Interviewer: The target is a putative pterin-4-alpha-carbinolamine dehydratase from Marinicella.

Target sequence: MNNSDTLETQCQPCQGGMNALSQDQIKSYMQTINPAWQYLPEAVSIKRSFNFKNFSKTMFFVNAVAAMADQQGHHPDVEFGYNYCRVRLTTHEAKGLTTNDFICAKKVDGLV

Starting antibody Fv: VH: EVQLVESGGGLVQPGGSLRLSCAASGFTVDDYWMHWVRQAPGKGLEWVASITDDGYYTSYADSVKGRFTISADTSKNTAYLQMNSLRAEDTAVYYCARDGVYGDLGVTIGMEYWGQGTLVTVSS VL: DIQMTQSPSSLSASVGDRVTITCRASQSIWSEVAWYQQKPGKAPKLLIYSTTILLSGVPSRFSGSRSGTDFTLTISSLQPEDFATYYCQQYHGPPYTFGQGTKVEIK

Folding the sequences together gives this model.
């Protein structure tokens, strides 16, 4: 199969058709995104934190993530404060990670 | 070229005060977080204080809270550490440091720039 | 407050050895961990931020990783210039605590 390590460039709808990735697939897709992304097996999610010099830069990033997520139809959980933004991705319908999580992680990486 | 030069260290009696200065060049202190980190002789690094780029927020280690004050003066391009009620355990080399920042979004990467330190000795 | 418990406190190694240094956070934190190198009489030097990201100019023999609350600095093949003391630091929130340090010495 020629696309197990290849991401689509756009998220696909998750309405009842998308299966959670296997552990081997997750390991492979983790190689395609920034090494600061952290896989959490117990929460079946990936997480990355970002730090910024001030609140204005943090809010620019938060708003950029929000706009990307709306465009993709796939949304992270986000926590932010004065100089940080913490992003978590998972696919609730799949009860795990899907290719959408990695597509969005790669797009988040491109925002900085 | 980014440079940080600490000054104001010296010998002081317990209960005394000192003000440390961190003269910055190659950047303006109101654009970056500034930090003080100390190291007692033969010991490890201890974070002391931080100030945000705009000066609105400061934070302190529990061991110095209420006694030390970090500040910055943009007109002199200098960060300060005012140390009051000094104790023997405050004896250390004091470093100032600035965050590294990259990209147009201002992503921070930790304390990339350090001075060479100034020694404070608190002794009778 | 978040404590960073660093181990070992010292180690002896030879040039070419693989060296592993661990910091354990006292609570769950994200990836906000940095690693510093310090040589005697010098200021610390930042090597790694965000758990895994090397600063420009840091040799690729240095790497960082995480398992749960354990953060690890690895030197894959120790070089003569790597004999130094290494510190982790968390910057998840103030106080921005350092580990106790690990002195890497010539065997």
């Amino acid at each position: 199969m020629n696309n197990s390590d290849t991401l689509e460039t756009q998220c696909q709808p998750c309405q009842g058709g998308m299966n959670a990735l296997s552990q081997d697939q997750i390991k492979s897709y983790m190689q395609t995104i920034n090494p600061a992304w952290q896989y959490l097996p117990e929460a079946v999610s990936i997480k990355r934190s970002f730090n910024f010099k001030n609140f204005s830069k943090t809010m620019f990033f938060v708003n950029a993530v929000a706009a990307m997520a709306d465009q993709q139809g796939h949304h992270p959980d986000v926590e932010f404060g004065y100089n940080y933004c913490r992003v978590r991705l998972t696919t609730h319908e799949a009860k795990g990670l899907t290719t959408n999580d990695f597509i969005c992680a790669k797009k988040v990486d491109g925002l900085v | 070229e980014v440079q940080l030069v600490e000054s104001g260290g010296g010998l002081v009696q317990p209960g005394g005060s000192l003000r440390l200065s961190c003269a910055a060049s190659g950047f303006t202190v109101d654009d970056y977080w500034m930090h003080w980190v100390r190291q007692a002789p033969g010991k490890g690094l201890e974070w002391v204080a931080s100030i945000t780029d705009d000066g609105y927020y400061t934070s302190y280690a529990d061991s110095v809270k209420g006694r030390f004050t970090i500040s910055a003066d943009t007109s002199k391009n200098t960060a300060y550490l005012q140390m009051n009620s000094l104790r023997a355990e405050d004896t250390a080399v004091y470093y100032c440091a600035r965050d590294g920042v990259y990209g147009d979004l201002g992503v921070t990467i930790g304390m990339e720039y350090w001075g060479q330190g100034t020694l404070v000795t608190v002794s009778s | 407050d978040i404590q960073m418990t660093q181990s070992p406190s010292s180690l002896s190694a030879s040039v070419g050895d693989r060296v592993t240094i661990t910091c354990r956070a006292s609570q769950s934190i994200w990836s906000e961990v940095a690693w510093y190198q310090q040589k005697p009489g010098k200021a610390p030097k930042l090597l790694i931020y965000s758990t895994t990201i090397l600063l420009s100019g840091v040799p690729s023999r240095f790497s960082g990783s995480r398992s749960g609350t354990d953060f690890t600095l690895t030197i894959s093949s120790l070089q003569p210039e790597d004999f130094a003391t290494y510190y982790c630091q968390q910057y998840h929130g103030p106080p921005y605590t350092f580990g106790q340090g690990t002195k890497v010495e010539i065997k």

Designer: All structures and binding changes here are computed predictions, not measurements.

Interviewer: Numbering each chain sequentially, with H: for heavy, L: for light and no prefix for the target, what about H:Leu105Gln, L:Trp30Ile, L:Ser31Asn and L:Thr52Asn?

Designer: Together they are expected to help, so this design becomes the parent. In CDR-H3, H:Gln105 keeps Val112 but gives up leucine's contacts with Phe52 and Phe60. In CDR-L1, L:Ile30 covers less than tryptophan, touching Gln38 and Lys47, while L:Asn31 hydrogen-bonds to Ser49's backbone. In CDR-L2, L:Asn52 holds Pro35 but loses the bond to Ala36. These mostly reduced contacts don't explain the gain.

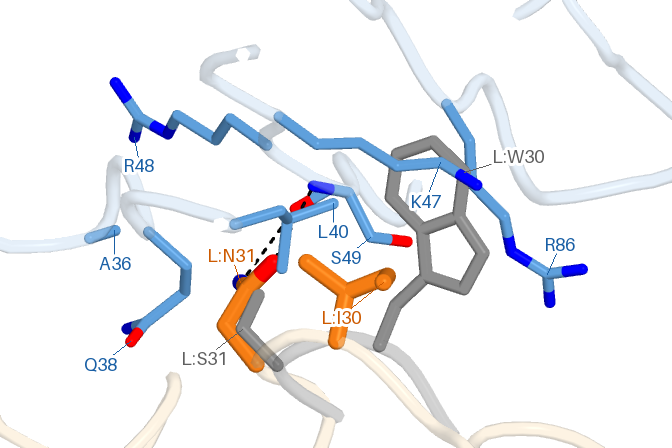
L:Trp30Ile and L:Ser31Asn near Gln38, Lys47 and Ser49, with old side chains gray, new ones orange and target residues blue. These views use one predicted model apiece and draw its polar contacts as dashes; the description keeps to bonds found in a majority of the models.

Interviewer: What do H:Asp53Pro and H:Gly106Thr do?

Designer: They are expected to hurt. Proline in CDR-H2 loses aspartate's hydrogen bond to Asn54. In CDR-H3, threonine keeps the backbone bond to Lys53 and adds packing on Phe52 and Lys57, but three neighbors in its loop lose contacts.

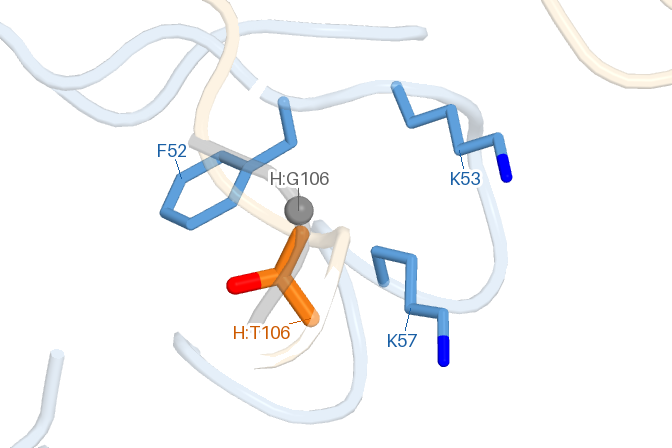
H:Gly106Thr beside Phe52, Lys53 and Lys57.

Interviewer: And H:Tyr32Gln with H:Trp33Ile, in CDR-H1?

Designer: This pair is expected to help and joins the parent. The tyrosine only grazed Lys53, and glutamine makes no lasting contact. Isoleucine trades tryptophan's contacts with Tyr82, Asn83 and the Lys53 backbone for packing on Lys53. H:Asp53 gains a salt bridge to that lysine, so the smaller residues may let the opposite charges meet.

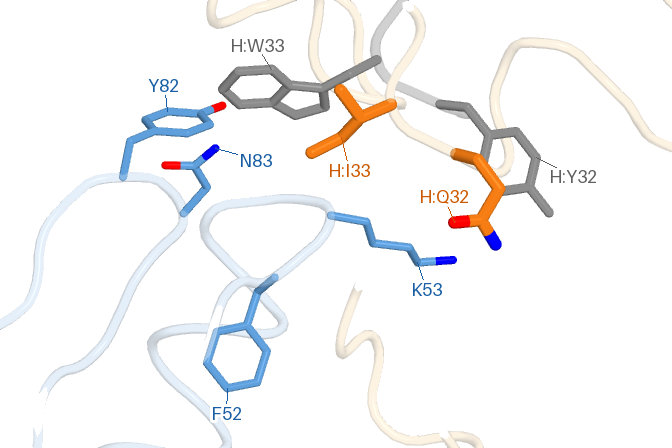
H:Trp33Ile and H:Tyr32Gln near Lys53, Tyr82 and Asn83.

Interviewer: How about H:Ile33Arg and L:Asn31Arg?

Designer: They are expected to hurt badly. The parent's H:Ile33 lies against Lys53, and its L:Asn31 now touches Gln38 and bonds to Ala36's backbone. Arginine near Lys53 could be repelled, but the variant has no reliable predicted pose, so that is a guess.

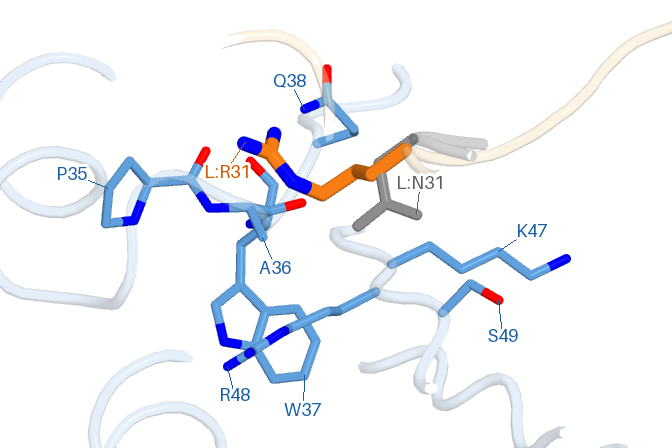
L:Asn31Arg laid onto the parent's pose, near Ala36, Gln38 and Ser49.

Interviewer: What happens with H:Asp53Tyr and L:His92Pro?

Designer: Again, they are expected to hurt a great deal. Tyrosine merely rests on Asn54, losing aspartate's hydrogen bond there and both the salt bridge and backbone bond to Lys53. In CDR-L3, histidine made two hydrogen bonds to Arg86, whereas proline only touches Asn51. Either loss could be responsible.

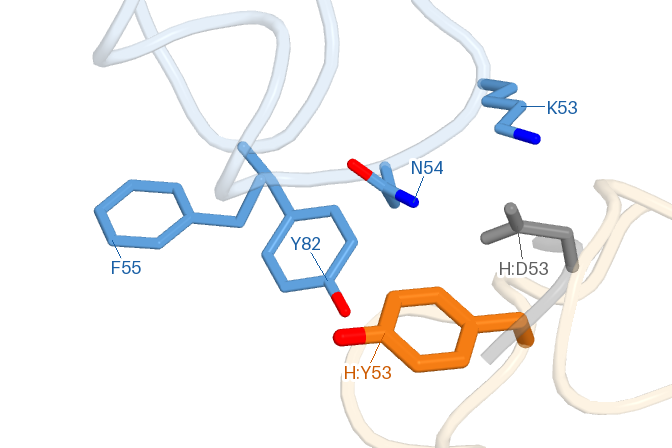
H:Asp53Tyr beside Lys53 and Asn54.

Interviewer: And H:Asp104Glu with H:Gly106Tyr, both in CDR-H3?

Designer: That design is expected to hurt binding. Either acid at H:104 only skims the target. Tyrosine packs on Lys57 but loses glycine's backbone bond to Lys53, perhaps because the ring keeps the two backbones apart.

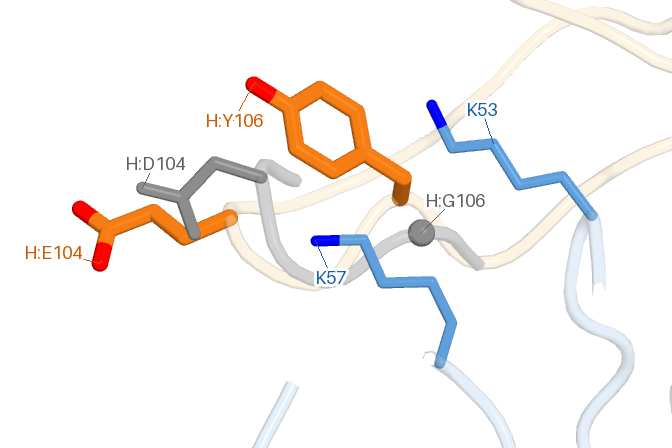
H:Gly106Tyr and H:Asp104Glu near Lys53 and Lys57.

Interviewer: What about L:Asn52Asp and L:Tyr91His?

Designer: They are expected to hurt severely. Asparagine's amide can donate a hydrogen bond to Pro35's backbone; aspartate cannot, and nearly lets go. In CDR-L3, histidine loses most of tyrosine's packing on Asn51. Framework residue L:Arg66 also drops its bonds to Gln38 and Tyr39, and new contacts elsewhere apparently don't compensate.

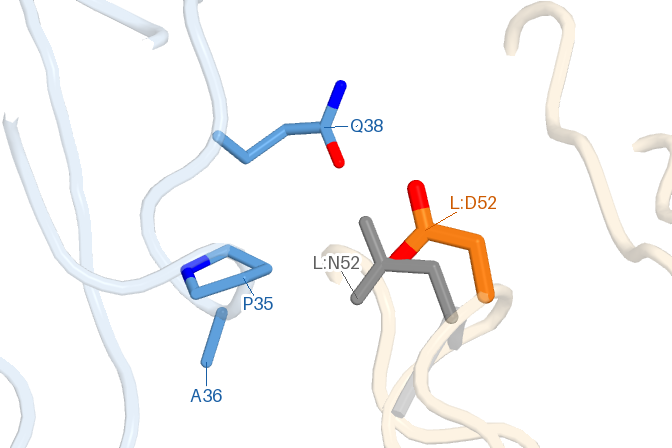
L:Asn52Asp near Pro35, Ala36 and Gln38.

Interviewer: How do H:Tyr57Phe, H:Tyr102Ser, L:Asn31Thr and L:Asn52Tyr fare?

Designer: The combination is expected to hurt. H:Phe57 in CDR-H2 still packs on Tyr82, but H:Ser102 in CDR-H3 no longer reaches Val112. L:Thr31 keeps the Ala36 bond while losing Gln38. L:Tyr52 touches Pro35 without bonding to it, and L:Arg66 again loses its hydrogen bonds.

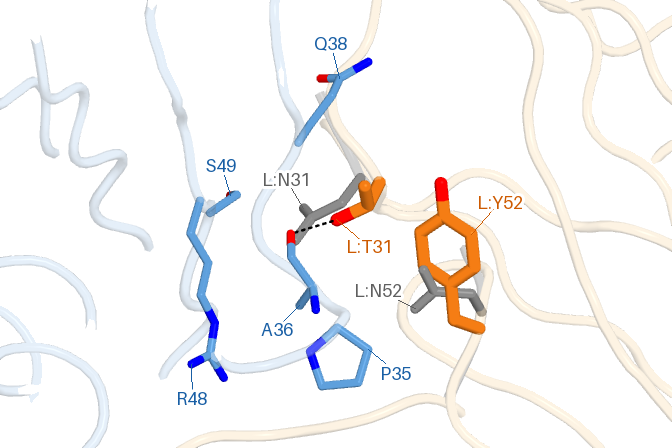
L:Asn31Thr and L:Asn52Tyr near Pro35, Ala36 and Gln38.

Interviewer: And H:Gly106Val, H:Thr108Ile, L:Ile30Val and L:Ser50Tyr?

Designer: These are expected to hurt greatly. H:Val106 loses the Lys53 backbone bond, and nearby H:Ile108 keeps its bond to Asn51 but stops packing on Lys53. L:Val30 retains only Lys47, where the parent's isoleucine now also spans Gln38, Arg48, Ser49 and Arg86. In CDR-L2, L:Tyr50 reaches further than serine, adding bonds to Asn51, seemingly too little to offset the losses.

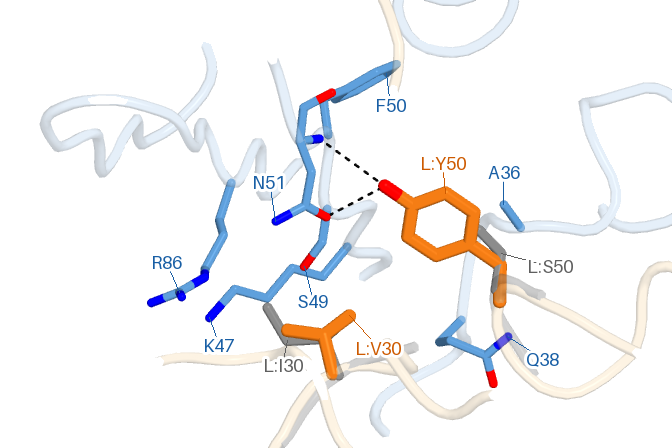
L:Ile30Val and L:Ser50Tyr near Lys47, Ser49 and Asn51.

Interviewer: What of H:Asp31Lys, H:Tyr57Phe, H:Gly106Leu and L:Ile30Ser?

Designer: This set is also expected to hurt sharply. H:Lys31 in CDR-H1 keeps its backbone bond to Lys53, though it brings a like charge close, and H:Phe57 stays on Tyr82. H:Leu106 loses glycine's backbone bond. L:Ser30 swaps most of isoleucine's broad packing for hydrogen bonds to Gln38 and Ser49.

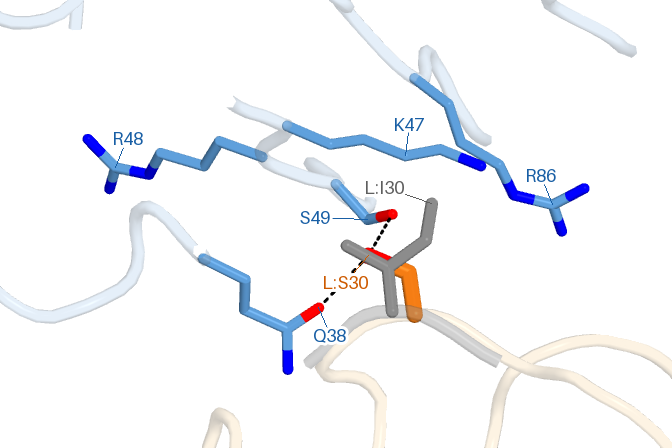
L:Ile30Ser near Gln38, Lys47 and Ser49.

Interviewer: And L:Tyr91Ile with L:Tyr96Pro, in CDR-L3?

Designer: They are expected to hurt. Isoleucine replaces the ring's packing on Asn51 with a backbone bond, and proline loses a faint contact with Asn83. The cost may be partly indirect, since L:Glu32 loses its salt bridge to Arg86.

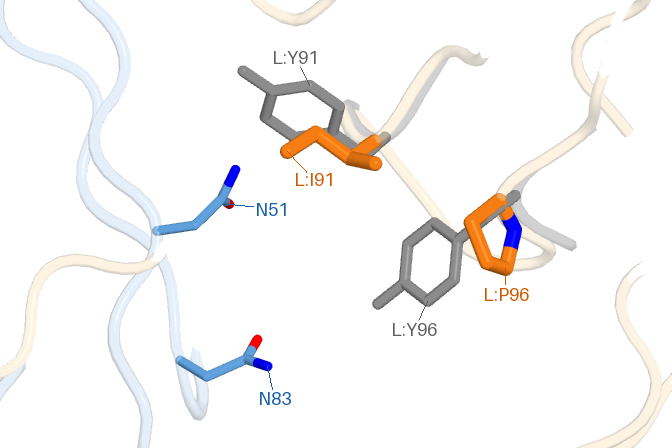
L:Tyr91Ile and L:Tyr96Pro near Asn51 and Asn83.

Interviewer: What about H:Ile33Met and H:Asp53Gly?

Designer: They are expected to make little difference, and the parent stays. Methionine only brushes Lys53, where isoleucine packed. Glycine loses aspartate's side-chain contacts but preserves the backbone bond to Lys53, while H:Asp54 picks up packing on Asn54. The salt bridge thus looks dispensable, at least in this pairing.

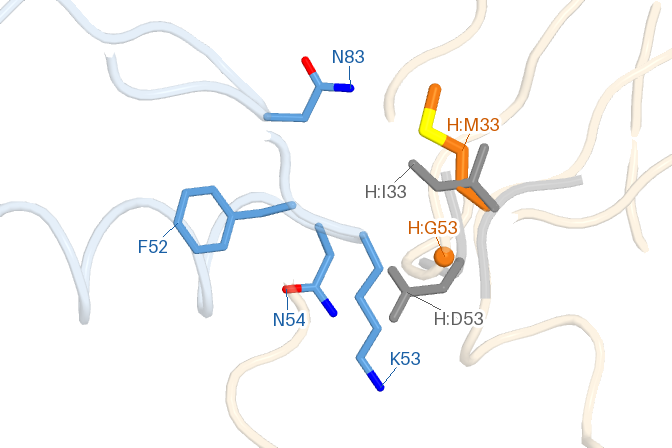
H:Asp53Gly and H:Ile33Met near Phe52, Lys53 and Asn54.

Interviewer: And H:Asp53Asn with H:Asp54Asn?

Designer: Neutralizing both CDR-H2 acids is expected to hurt. H:Asn53 leaves Lys53 and Asn54, backbone bond included, and bonds to Tyr82 instead. H:Asn54 loses aspartate's bond to Tyr82. Similar shape apparently isn't enough here.

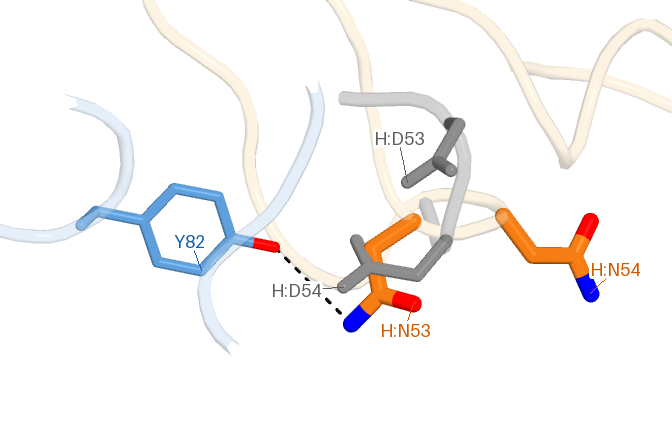
H:Asp53Asn and H:Asp54Asn near Tyr82, with the parent laid onto the new pose.

Interviewer: How about H:Asp31Asn, H:Asp53Pro, H:Asp54Glu and H:Tyr57Val?

Designer: Together they are expected to hurt. H:Asn31 and H:Pro53 both lose backbone bonds to Lys53, though proline still packs there. The longer H:Glu54 loses Tyr82, while H:Val57 stays against it.

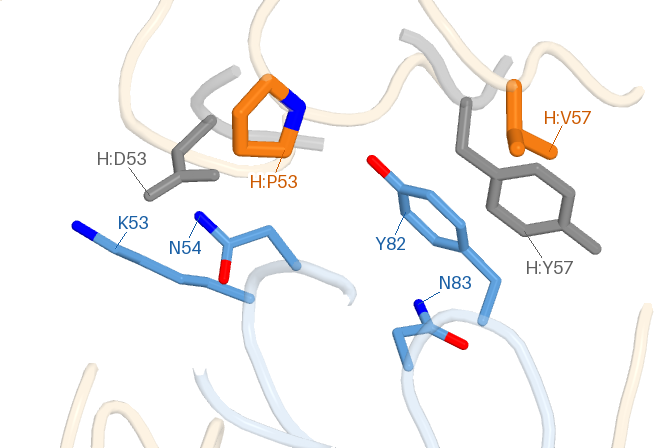
H:Asp53Pro and H:Tyr57Val near Lys53, Asn54 and Tyr82.

Interviewer: Which design comes out best?

Designer: The third, predicted to bind better than the start, with a confidently modelled interface. It carries H:Tyr32Gln, H:Trp33Ile, H:Leu105Gln, L:Trp30Ile, L:Ser31Asn and L:Thr52Asn.

Its sequence is: VH: EVQLVESGGGLVQPGGSLRLSCAASGFTVDDQIMHWVRQAPGKGLEWVASITDDGYYTSYADSVKGRFTISADTSKNTAYLQMNSLRAEDTAVYYCARDGVYGDQGVTIGMEYWGQGTLVTVSS VL: DIQMTQSPSSLSASVGDRVTITCRASQSIINEVAWYQQKPGKAPKLLIYSTNILLSGVPSRFSGSRSGTDFTLTISSLQPEDFATYYCQQYHGPPYTFGQGTKVEIK

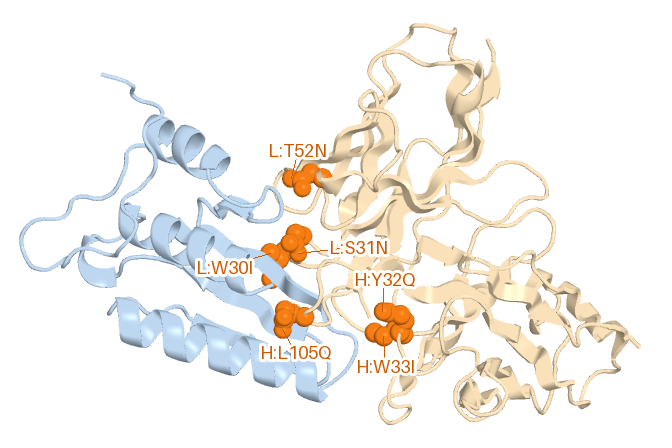
The whole final complex, with the target pale blue, the binder pale orange and side chains differing from the start as orange spheres.

Interviewer: So what does this target want from a binder?

Designer: The predictions favor backbone hydrogen bonds to Lys53 from H:Asp31, H:Asp53 and H:Gly106, and to Asn51 from H:Thr108. They favor glycine at H:106, aspartate or possibly glycine at H:53, and isoleucine at H:33 against Lys53. Tyr82 takes a hydrogen bond from H:Asp54 and packing from H:Tyr57, while H:Tyr102 and H:Val107 cover Val112.

On the light chain, they favor isoleucine at L:30, asparagines at L:31 and L:52 to bond with the target's backbone, tyrosine at L:91 against Asn51, and L:Glu32 and L:His92 engaging Arg86.

They disfavor any side chain tried at H:106, proline at H:53 or in CDR-L3, added positive charge near Lys53, and residues smaller than isoleucine at L:30. Every design combines changes, so each single-position preference remains an inference.